Antibody edits against a WXG100 family protein

The target is a WXG100 family type VII secretion target from Streptosporangiales: MPIKHQLLREAAEKEALADTFTRYAKTLAVVFDGIPAQQRGGESYWKGPAAERYQAHAVQLRSQIGNLETGCLATAENLRRRARQLREEAAQAPDPM

The starting antibody Fv, numbered sequentially along each chain, is: VH: QVQLQQSDAELVKPGASVKISCKASGYTFTDYDMHWAKQKPEQGLEWIGYIRPHGGGIKYNEKFKGKATLTADKSSSTAYMQLNSLTSEDSAVYFCKRFALDHWGQGTTLTVSS VL: DIQMTQSPASLSVSVGETVTITCRASENVYNSVAWYQQKQGKSPQLLVYAASNLLDGVPSRFSGSGSGTQYSLKINSLQSEDFGSYYCQHHLFSPVTFGGGTRLEIK

Computed backbone of the complex, before any changes:
Amino acid sequence: MPIKHQLLREAAEKEALADTFTRYAKTLAVVFDGIPAQQRGGESYWKGPAAERYQAHAVQLRSQIGNLETGCLATAENLRRRARQLREEAAQAPDPM
Amino acid sequence: QVQLQQSDAELVKPGASVKISCKASGYTFTDYDMHWAKQKPEQGLEWIGYIRPHGGGIKYNEKFKGKATLTADKSSSTAYMQLNSLTSEDSAVYFCKRFALDHWGQGTTLTVSS
Amino acid sequence: DIQMTQSPASLSVSVGETVTITCRASENVYNSVAWYQQKQGKSPQLLVYAASNLLDGVPSRFSGSGSGTQYSLKINSLQSEDFGSYYCQHHLFSPVTFGGGTRLEIK
């Protein structure tokens, strides 16, 4: 029964990869929360040209991390959808017995 | 399939409190933040806050601090939002939403009538 | 707070037309913008994330674009199922804020 077994193996591999991307997204969420960025015009005890430059870089980094987190979750959702399709196809495959 | 099933519509008097539930299924509850939003009839959406069911924290829109309290029960895969000291301004549809993609609860209509 | 000013508030169009909805952020949101569609009586549905990434399963006639403070959702060759309300949202800082919405109606 190579076709049914192959489909189930592929589904399991996609599910495992989806779990990996979900774990990456969880790590990125923690990093996102830890970036000490403030909205433009927000209060800070550090002010001046160097502080403004740091804040601009931190905001840009925060946005990049947030967009990457969302991308990882989108990839995981796509992989899980494909795994479900493979499992549905496997359920329709003929048994060797 | 990912599903977020919210509790039924509520009709309450001013000054009361209400607790809206959002039961998650079809995924690992602790892997995703749960967001809450308010939508008044024929108006826009307002973000209330989120909770990380794995213990990573809670974040509120400052507008809703003191009004809303977010909790989660990992054993039942259920997120909760309690709304206190209700007024007619709290009448709205409330949604739970799994971050970051397209998984919303069906909405819970809250009516606060004098 | 970062405000999202969405226009137009409503639009009456025919099937087959091309529609553009715009959203202006009060400050740079670095493409941390999402677009949602909401049918009456239903929950919102995500169309676009990170300004221009179309969610898998969303028809290719939808596209998002923009940078800085100016963002757009474009619908080419409008279909009957596209009528409803549309919202932009930023996710850069707390609080998350939405645009006021665009109601898209059949002409």

The structures and outcomes here are computed rather than measured, so read every effect on binding as a prediction.

Does binding get better or worse with heavy Thr30 to Ile and light Leu92 to Met? Worse, by prediction, so the starting design remains the baseline. Heavy position 30 only grazes target Lys26 either way. Light Met92 keeps leucine's backbone hydrogen bond to target Arg62 and its contact with Ser63, while also lying against Val59 and Arg62. These contacts do not explain the loss.

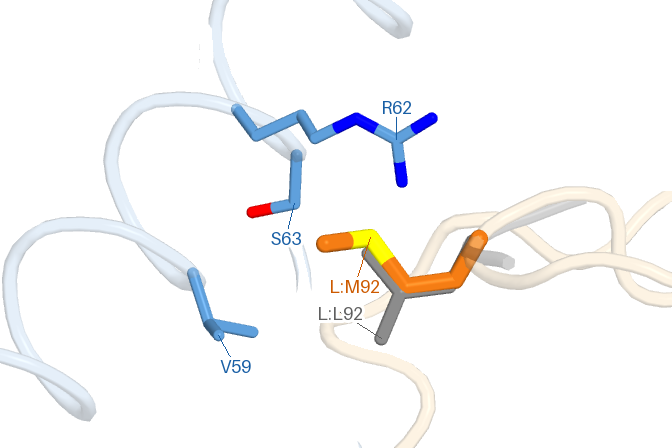
Light Leu92 to Met beside target Val59, Arg62 and Ser63, with the old side chain gray, the new one orange and target residues blue. The close-ups each come from a single predicted structure, whose polar contacts are dashed; the text goes by what most predictions agree on, which may be fewer bonds.

Is there a gain, a loss or no change from heavy Arg98 to Pro with light Ser32 to Arg? A large predicted loss, and both edits are dropped. In the baseline, heavy Arg98 forms a salt bridge with target Glu77, and light Ser32 brushes target Ser63 and Asn67. The variant cannot be placed reliably. Proline removes the bridging charge and arginine may crowd the target helix, so either could be responsible.

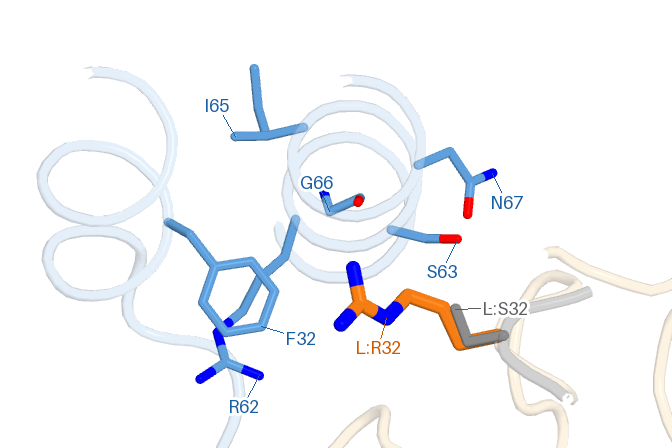
Light Ser32 to Arg near target Phe32, Ser63, Gly66 and Asn67.

Is binding preserved with heavy Tyr32 to His and light Phe93 to Tyr? Yes, essentially preserved in the prediction, and the baseline stays. Heavy His32 still meets target Leu73 but lacks tyrosine's contact with Thr22 and hydrogen bond to Arg80. Light Tyr93 keeps target Ala37, Gln39 and Val59 while letting go of Gln38 and Arg62. A new hydrogen bond from light Glu27 to target Gln39 may partly compensate.

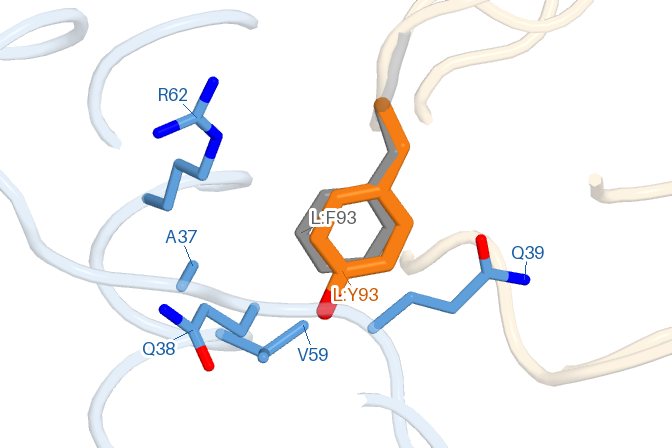
Light Phe93 to Tyr among target Ala37, Gln38, Gln39, Val59 and Arg62.

How does light Leu55 to Ala change affinity? It is expected to leave it about the same, and the edit is not kept. Neither side chain touches the target consistently, which may explain the tolerance. Elsewhere, heavy Leu101 trades contact with target Glu77 for Thr70.

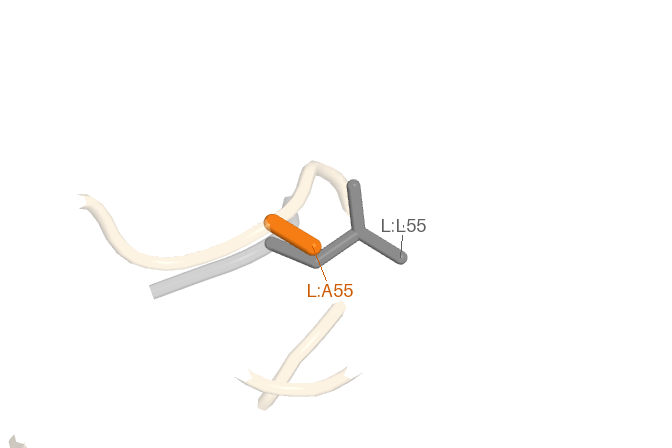
Light Leu55 to Ala, with no target residue close enough to draw.

Would heavy Arg98 to Lys with light Leu92 to Tyr hurt binding? Yes, the pair is predicted to hurt badly and is discarded. No dependable bound structure emerges. Lysine keeps the positive charge but may lack the reach and geometry of arginine's bridge to target Glu77. Tyrosine, for its part, may be too bulky where leucine sits by target Arg62 and Ser63.

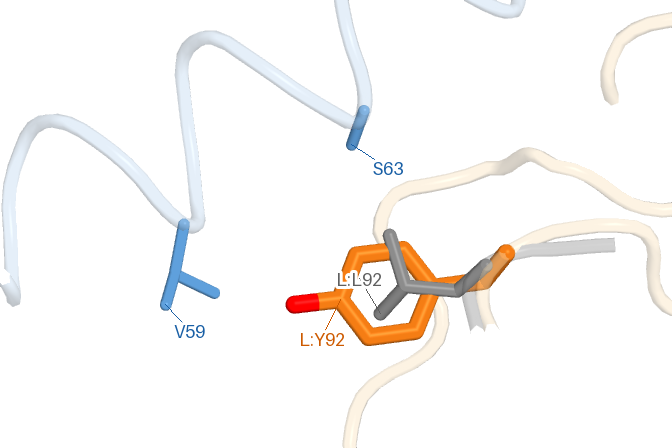
Light Leu92 to Tyr beside target Val59 and Ser63.

What is the effect of light Asn31 to Thr with light Ser32 to Leu? Favourable: predicted binding improves, and both edits enter the baseline. Previously, both residues only skim the target around Asn67. Now light Thr31 hydrogen-bonds to target Asn67, and light Leu32 nestles against target Phe32, Ser63 and Asn67. Leucine plausibly fills space that serine leaves open while threonine satisfies a polar neighbour, though their contributions cannot be separated.

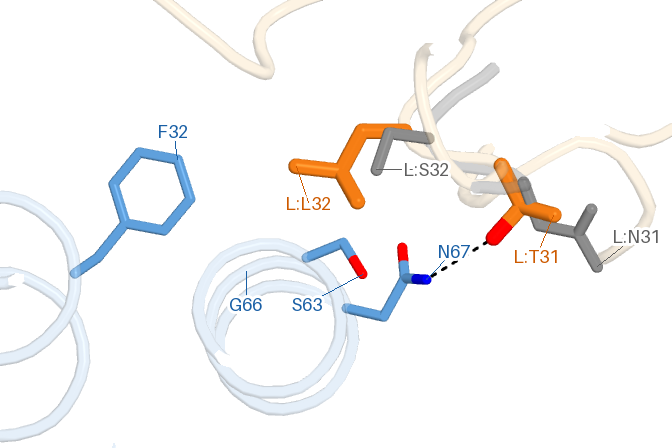
Light Ser32 to Leu and light Asn31 to Thr with target Phe32, Ser63, Gly66 and Asn67.

Is binding better or worse with heavy Asp31 to Asn and light Leu92 to Met? Worse, as modelled, so the baseline stands. Heavy Asp31 rests on target Thr22 and Lys26 and forms a salt bridge with the lysine, whereas neutral asparagine hardly reaches either. Light Met92 reproduces leucine's contacts, but light Phe93 loses target Val59 and Arg62, and light Tyr30 loses target Gln60. The missing charge pair is one plausible cause.

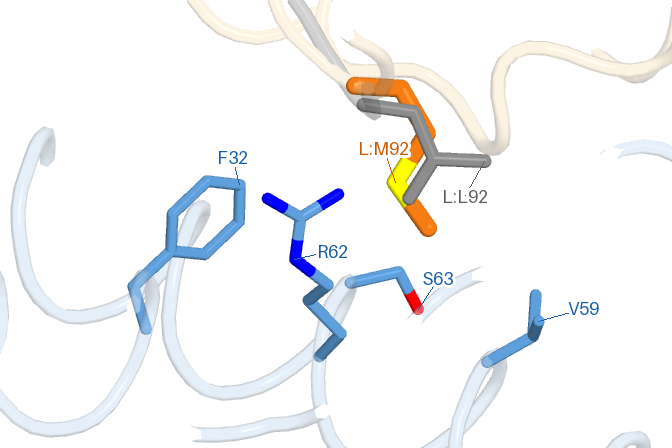
Light Leu92 to Met near target Phe32, Val59, Arg62 and Ser63.

Gain, loss or no change from heavy Asp31 to Glu with heavy Arg98 to Thr? A steep computed loss, and neither edit is kept. Both positions hold salt bridges in the baseline, to target Lys26 and Glu77 respectively. Glutamate keeps its charge on a longer arm, while threonine has none to offer. With no trustworthy model of the complex, the cause remains uncertain.

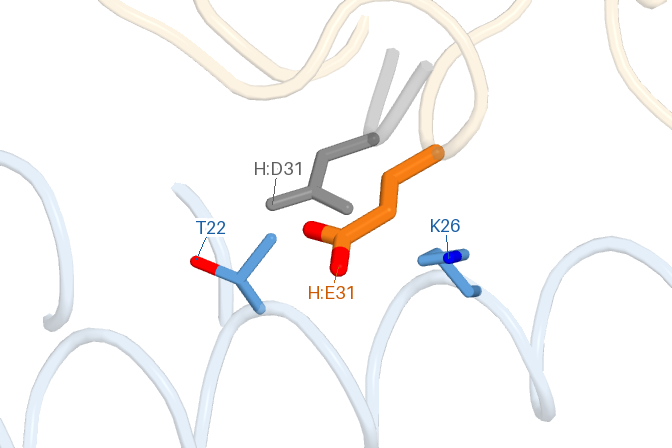
Heavy Asp31 to Glu, laid onto the baseline's pose, beside target Thr22 and Lys26.

Is binding preserved with heavy Leu101 to Tyr? No, predicted binding is reduced, so leucine stays. Leucine lies across target Leu73, Ala74 and Glu77. Tyrosine keeps the latter two and adds hydrogen bonds to target Asn78 and Arg81, but leaves Leu73. A snug hydrophobic fit seems to be worth more here than polar bonds that must compete with water.

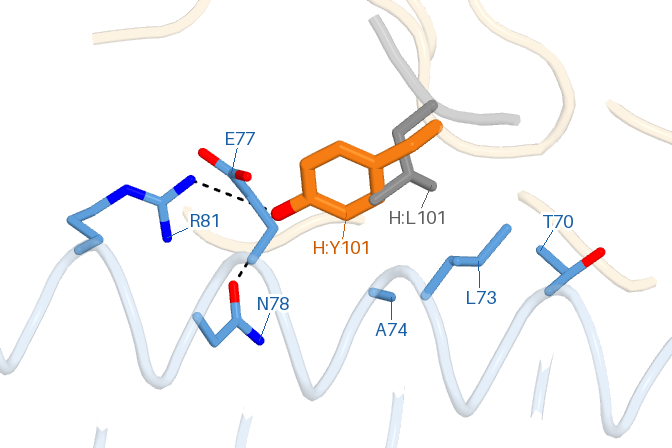
Heavy Leu101 to Tyr along target Leu73, Ala74, Glu77, Asn78 and Arg81.

How does heavy Asp31 to Asn alone change affinity? It sharply lowers predicted affinity and is rejected. Asparagine still touches target Thr22 but loses the salt bridge to Lys26. Heavy His54 picks up contact with that lysine, while heavy Phe99 loses target Glu69. Because aspartate and asparagine are similar in size, the result points to charge. The contacts do not explain why the loss is milder when light Met92 accompanies this edit.

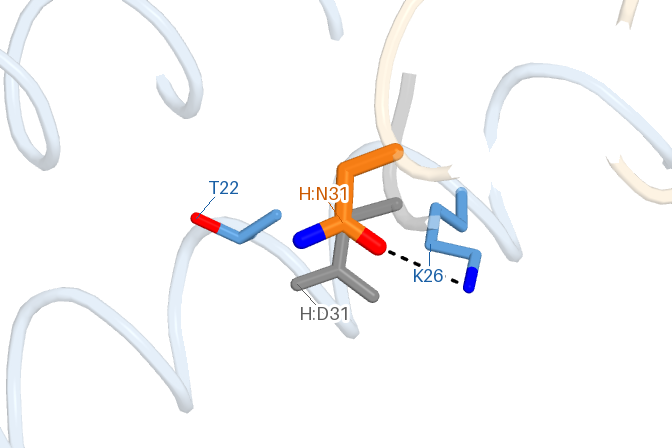
Heavy Asp31 to Asn beside target Thr22 and Lys26.

Would light Glu27 to Tyr with light Ala50 to Tyr hurt binding? Yes, severely according to the prediction, and the baseline is unchanged. Beforehand, light Glu27 just reaches target Arg40, and light Ala50 just reaches target Asn67. The variant's placement is unresolved. Sparse contact need not mean spare room, and a ring replacing alanine may crowd the helix, although the lost glutamate could also matter.

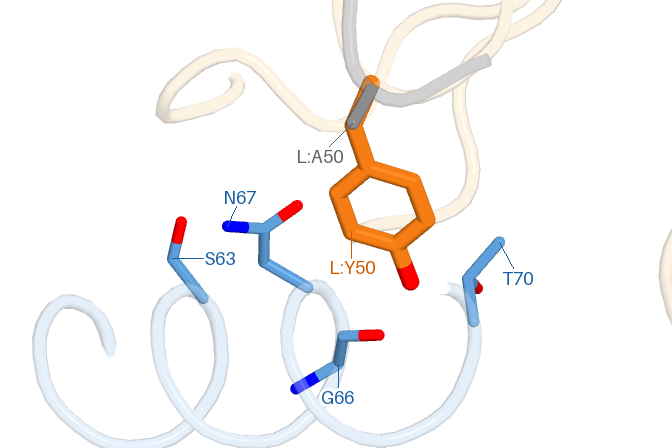
Light Ala50 to Tyr near target Ser63, Gly66, Asn67 and Thr70.

How would you characterise light Ala50 to Gln with light His91 to Tyr? Strongly unfavourable: computed binding suffers, and both edits are dropped. The original alanine grazes target Asn67, and the histidine grazes target Phe32 and Thr70. Both replacements are larger and might hold the surfaces apart, but there is no reliable structure to confirm this.

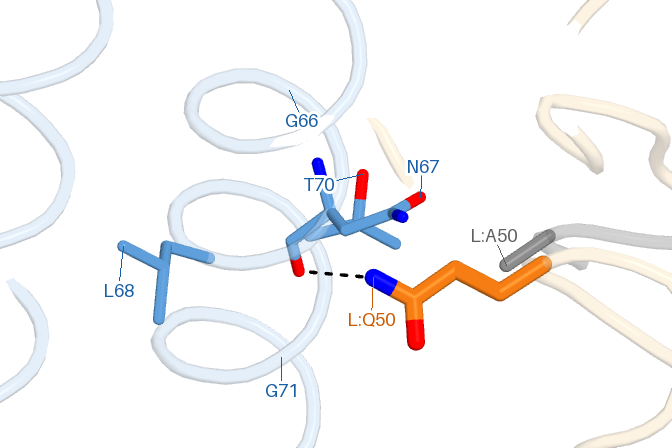
Light Ala50 to Gln near target Gly66, Asn67, Thr70 and Gly71.

Does binding get better or worse with heavy Leu101 to Tyr and light Asp56 to Gly? Much worse, by prediction, so the baseline holds. The pair replaces the leucine that meets target Leu73 and removes the aspartate that forms a salt bridge with target Arg81. The new contacts cannot be read with confidence. Since heavy Tyr101 alone costs less, the glycine probably adds harm through lost charge or a looser loop.

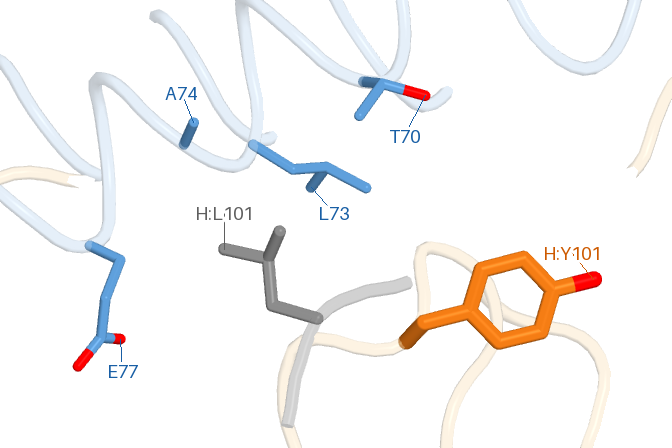
Heavy Leu101 to Tyr beside target Thr70, Leu73, Ala74 and Glu77.

Gain, loss or no change from heavy Arg98 to Ser with light Leu92 to Gln? A large modelled loss, and neither is carried forward. Serine gives up the bridge to target Glu77, and heavy Leu101 loses that residue too. Light Gln92 adds a hydrogen bond to the backbone of target Val59, while light Phe93 loses target Arg62. Every replacement of heavy Arg98 so far fares badly, suggesting its bridge matters, though each comes with another edit.

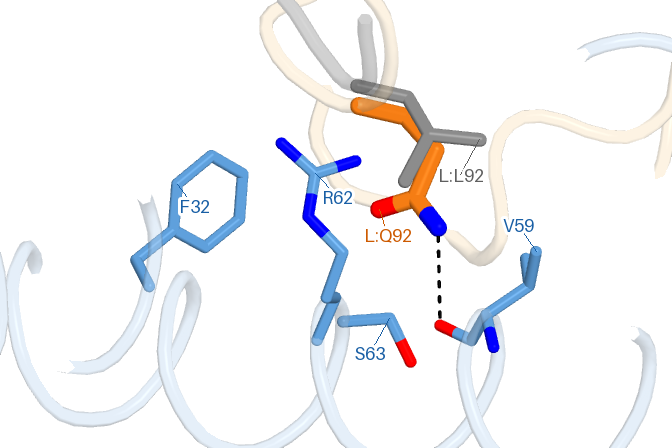
Light Leu92 to Gln near target Phe32, Val59, Arg62 and Ser63.

Is binding preserved with heavy Ala100 to Pro and light Leu92 to Tyr? No, it is predicted to fall greatly, and the pair is set aside. In the baseline, heavy Ala100 skims target Thr70 and Leu73, while light Leu92 fits against target Val59, Arg62 and Ser63. The variant finds no convincing position. Proline could distort the third heavy-chain binding loop, or tyrosine could overfill leucine's space.

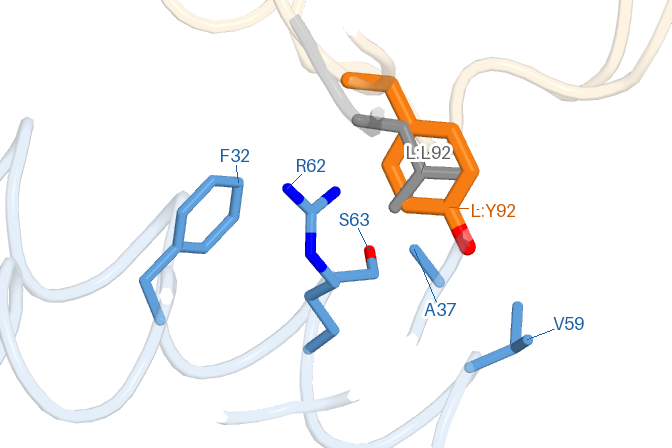
Light Leu92 to Tyr among target Phe32, Ala37, Val59, Arg62 and Ser63.

How do heavy Arg52 to Ile and light Phe93 to Leu change affinity? They lower expected affinity a great deal and are not kept. Isoleucine cannot replace arginine's salt bridge to target Asp33. Leucine offers less surface than the ring spanning target Ala37, Gln38, Gln39, Val59 and Arg62. Either change could be costly, and the variant's modelled complex is too uncertain to say more.

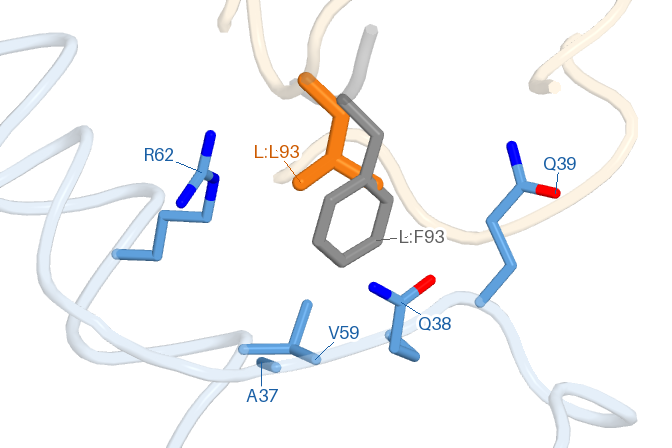
Light Phe93 to Leu, laid onto the baseline's pose, with target Ala37, Gln38, Gln39, Val59 and Arg62.

Would heavy His54 to Phe hurt binding? No, it is predicted to help, and it joins the baseline. Histidine makes no lasting contact in the preceding design, whereas phenylalanine settles against target Lys26 and Ala29. This lone edit earns the credit, probably because its nonpolar ring suits alanine's methyl group and the hydrocarbon stem of lysine.

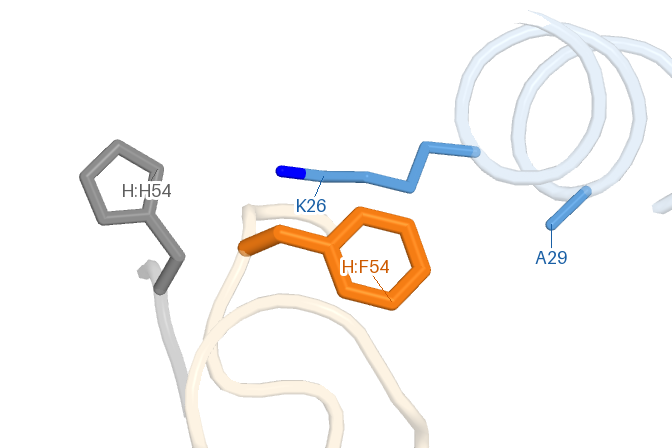
Heavy His54 to Phe beside target Lys26 and Ala29.

What is the effect of light Tyr30 to Gly with light Phe93 to Tyr? Favourable: modelled binding improves, and both edits are kept. Light Gly30 gives up tyrosine's packing against target Val59, Gln60 and Ser63, merely brushing Ser63 and Asn67. Light Tyr93 retains target Ala37, Val59 and Arg62 but loses Gln39. Light Leu32 now reaches target Gly66, so its loop may sit better, though the contacts explain the gain poorly and neither edit is tested alone.

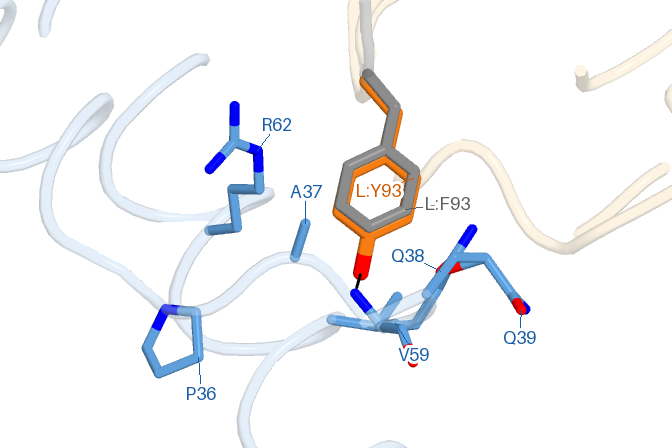
Light Phe93 to Tyr among target Pro36, Ala37, Gln39, Val59 and Arg62.

That round yields the best design, with a confidently modelled interface and far better predicted binding than the start. It carries heavy His54 to Phe, together with light Tyr30 to Gly, Asn31 to Thr, Ser32 to Leu and Phe93 to Tyr.

Its sequence is: VH: QVQLQQSDAELVKPGASVKISCKASGYTFTDYDMHWAKQKPEQGLEWIGYIRPFGGGIKYNEKFKGKATLTADKSSSTAYMQLNSLTSEDSAVYFCKRFALDHWGQGTTLTVSS VL: DIQMTQSPASLSVSVGETVTITCRASENVGTLVAWYQQKQGKSPQLLVYAASNLLDGVPSRFSGSGSGTQYSLKINSLQSEDFGSYYCQHHLYSPVTFGGGTRLEIK

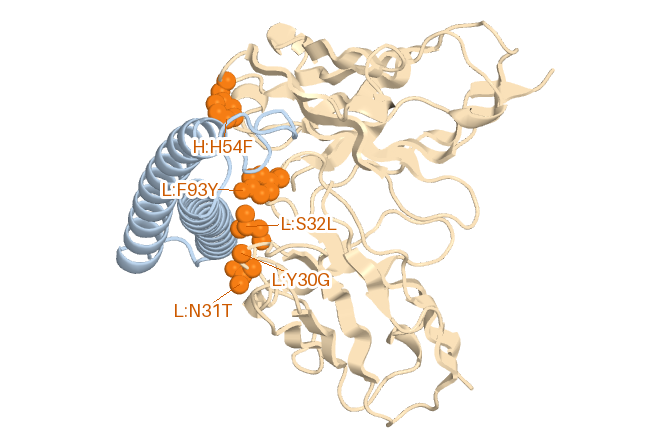
The whole final complex, with the target pale blue, the binder pale orange and side chains that differ from the start as orange spheres.

Against this largely helical site, the predictions favor matched charges: heavy Asp31 opposite target Lys26, heavy Arg52 opposite target Asp33, heavy Arg98 opposite target Glu77, and light Asp56 opposite target Arg81. The evidence is most direct for heavy Asp31, the only one edited alone.

They also favor well-fitted hydrophobic side chains, with phenylalanine at heavy 54 over target Lys26 and Ala29, leucine at heavy 101 by target Ala74, and the untested heavy Phe99 on target Leu73. Paired edits support leucine at light 32 and 92 around target Ser63, a hydrogen-bonding threonine at light 31 for target Asn67, and an aromatic ring at light 93 between target Ala37 and Val59. Light 30 can do without a side chain.

The predictions argue against neutralising the salt bridges or trading the fit of heavy Leu101 for extra hydrogen bonds. More tentatively, they disfavor proline at heavy 98 or 100 and larger side chains at light 50, 91 and 92.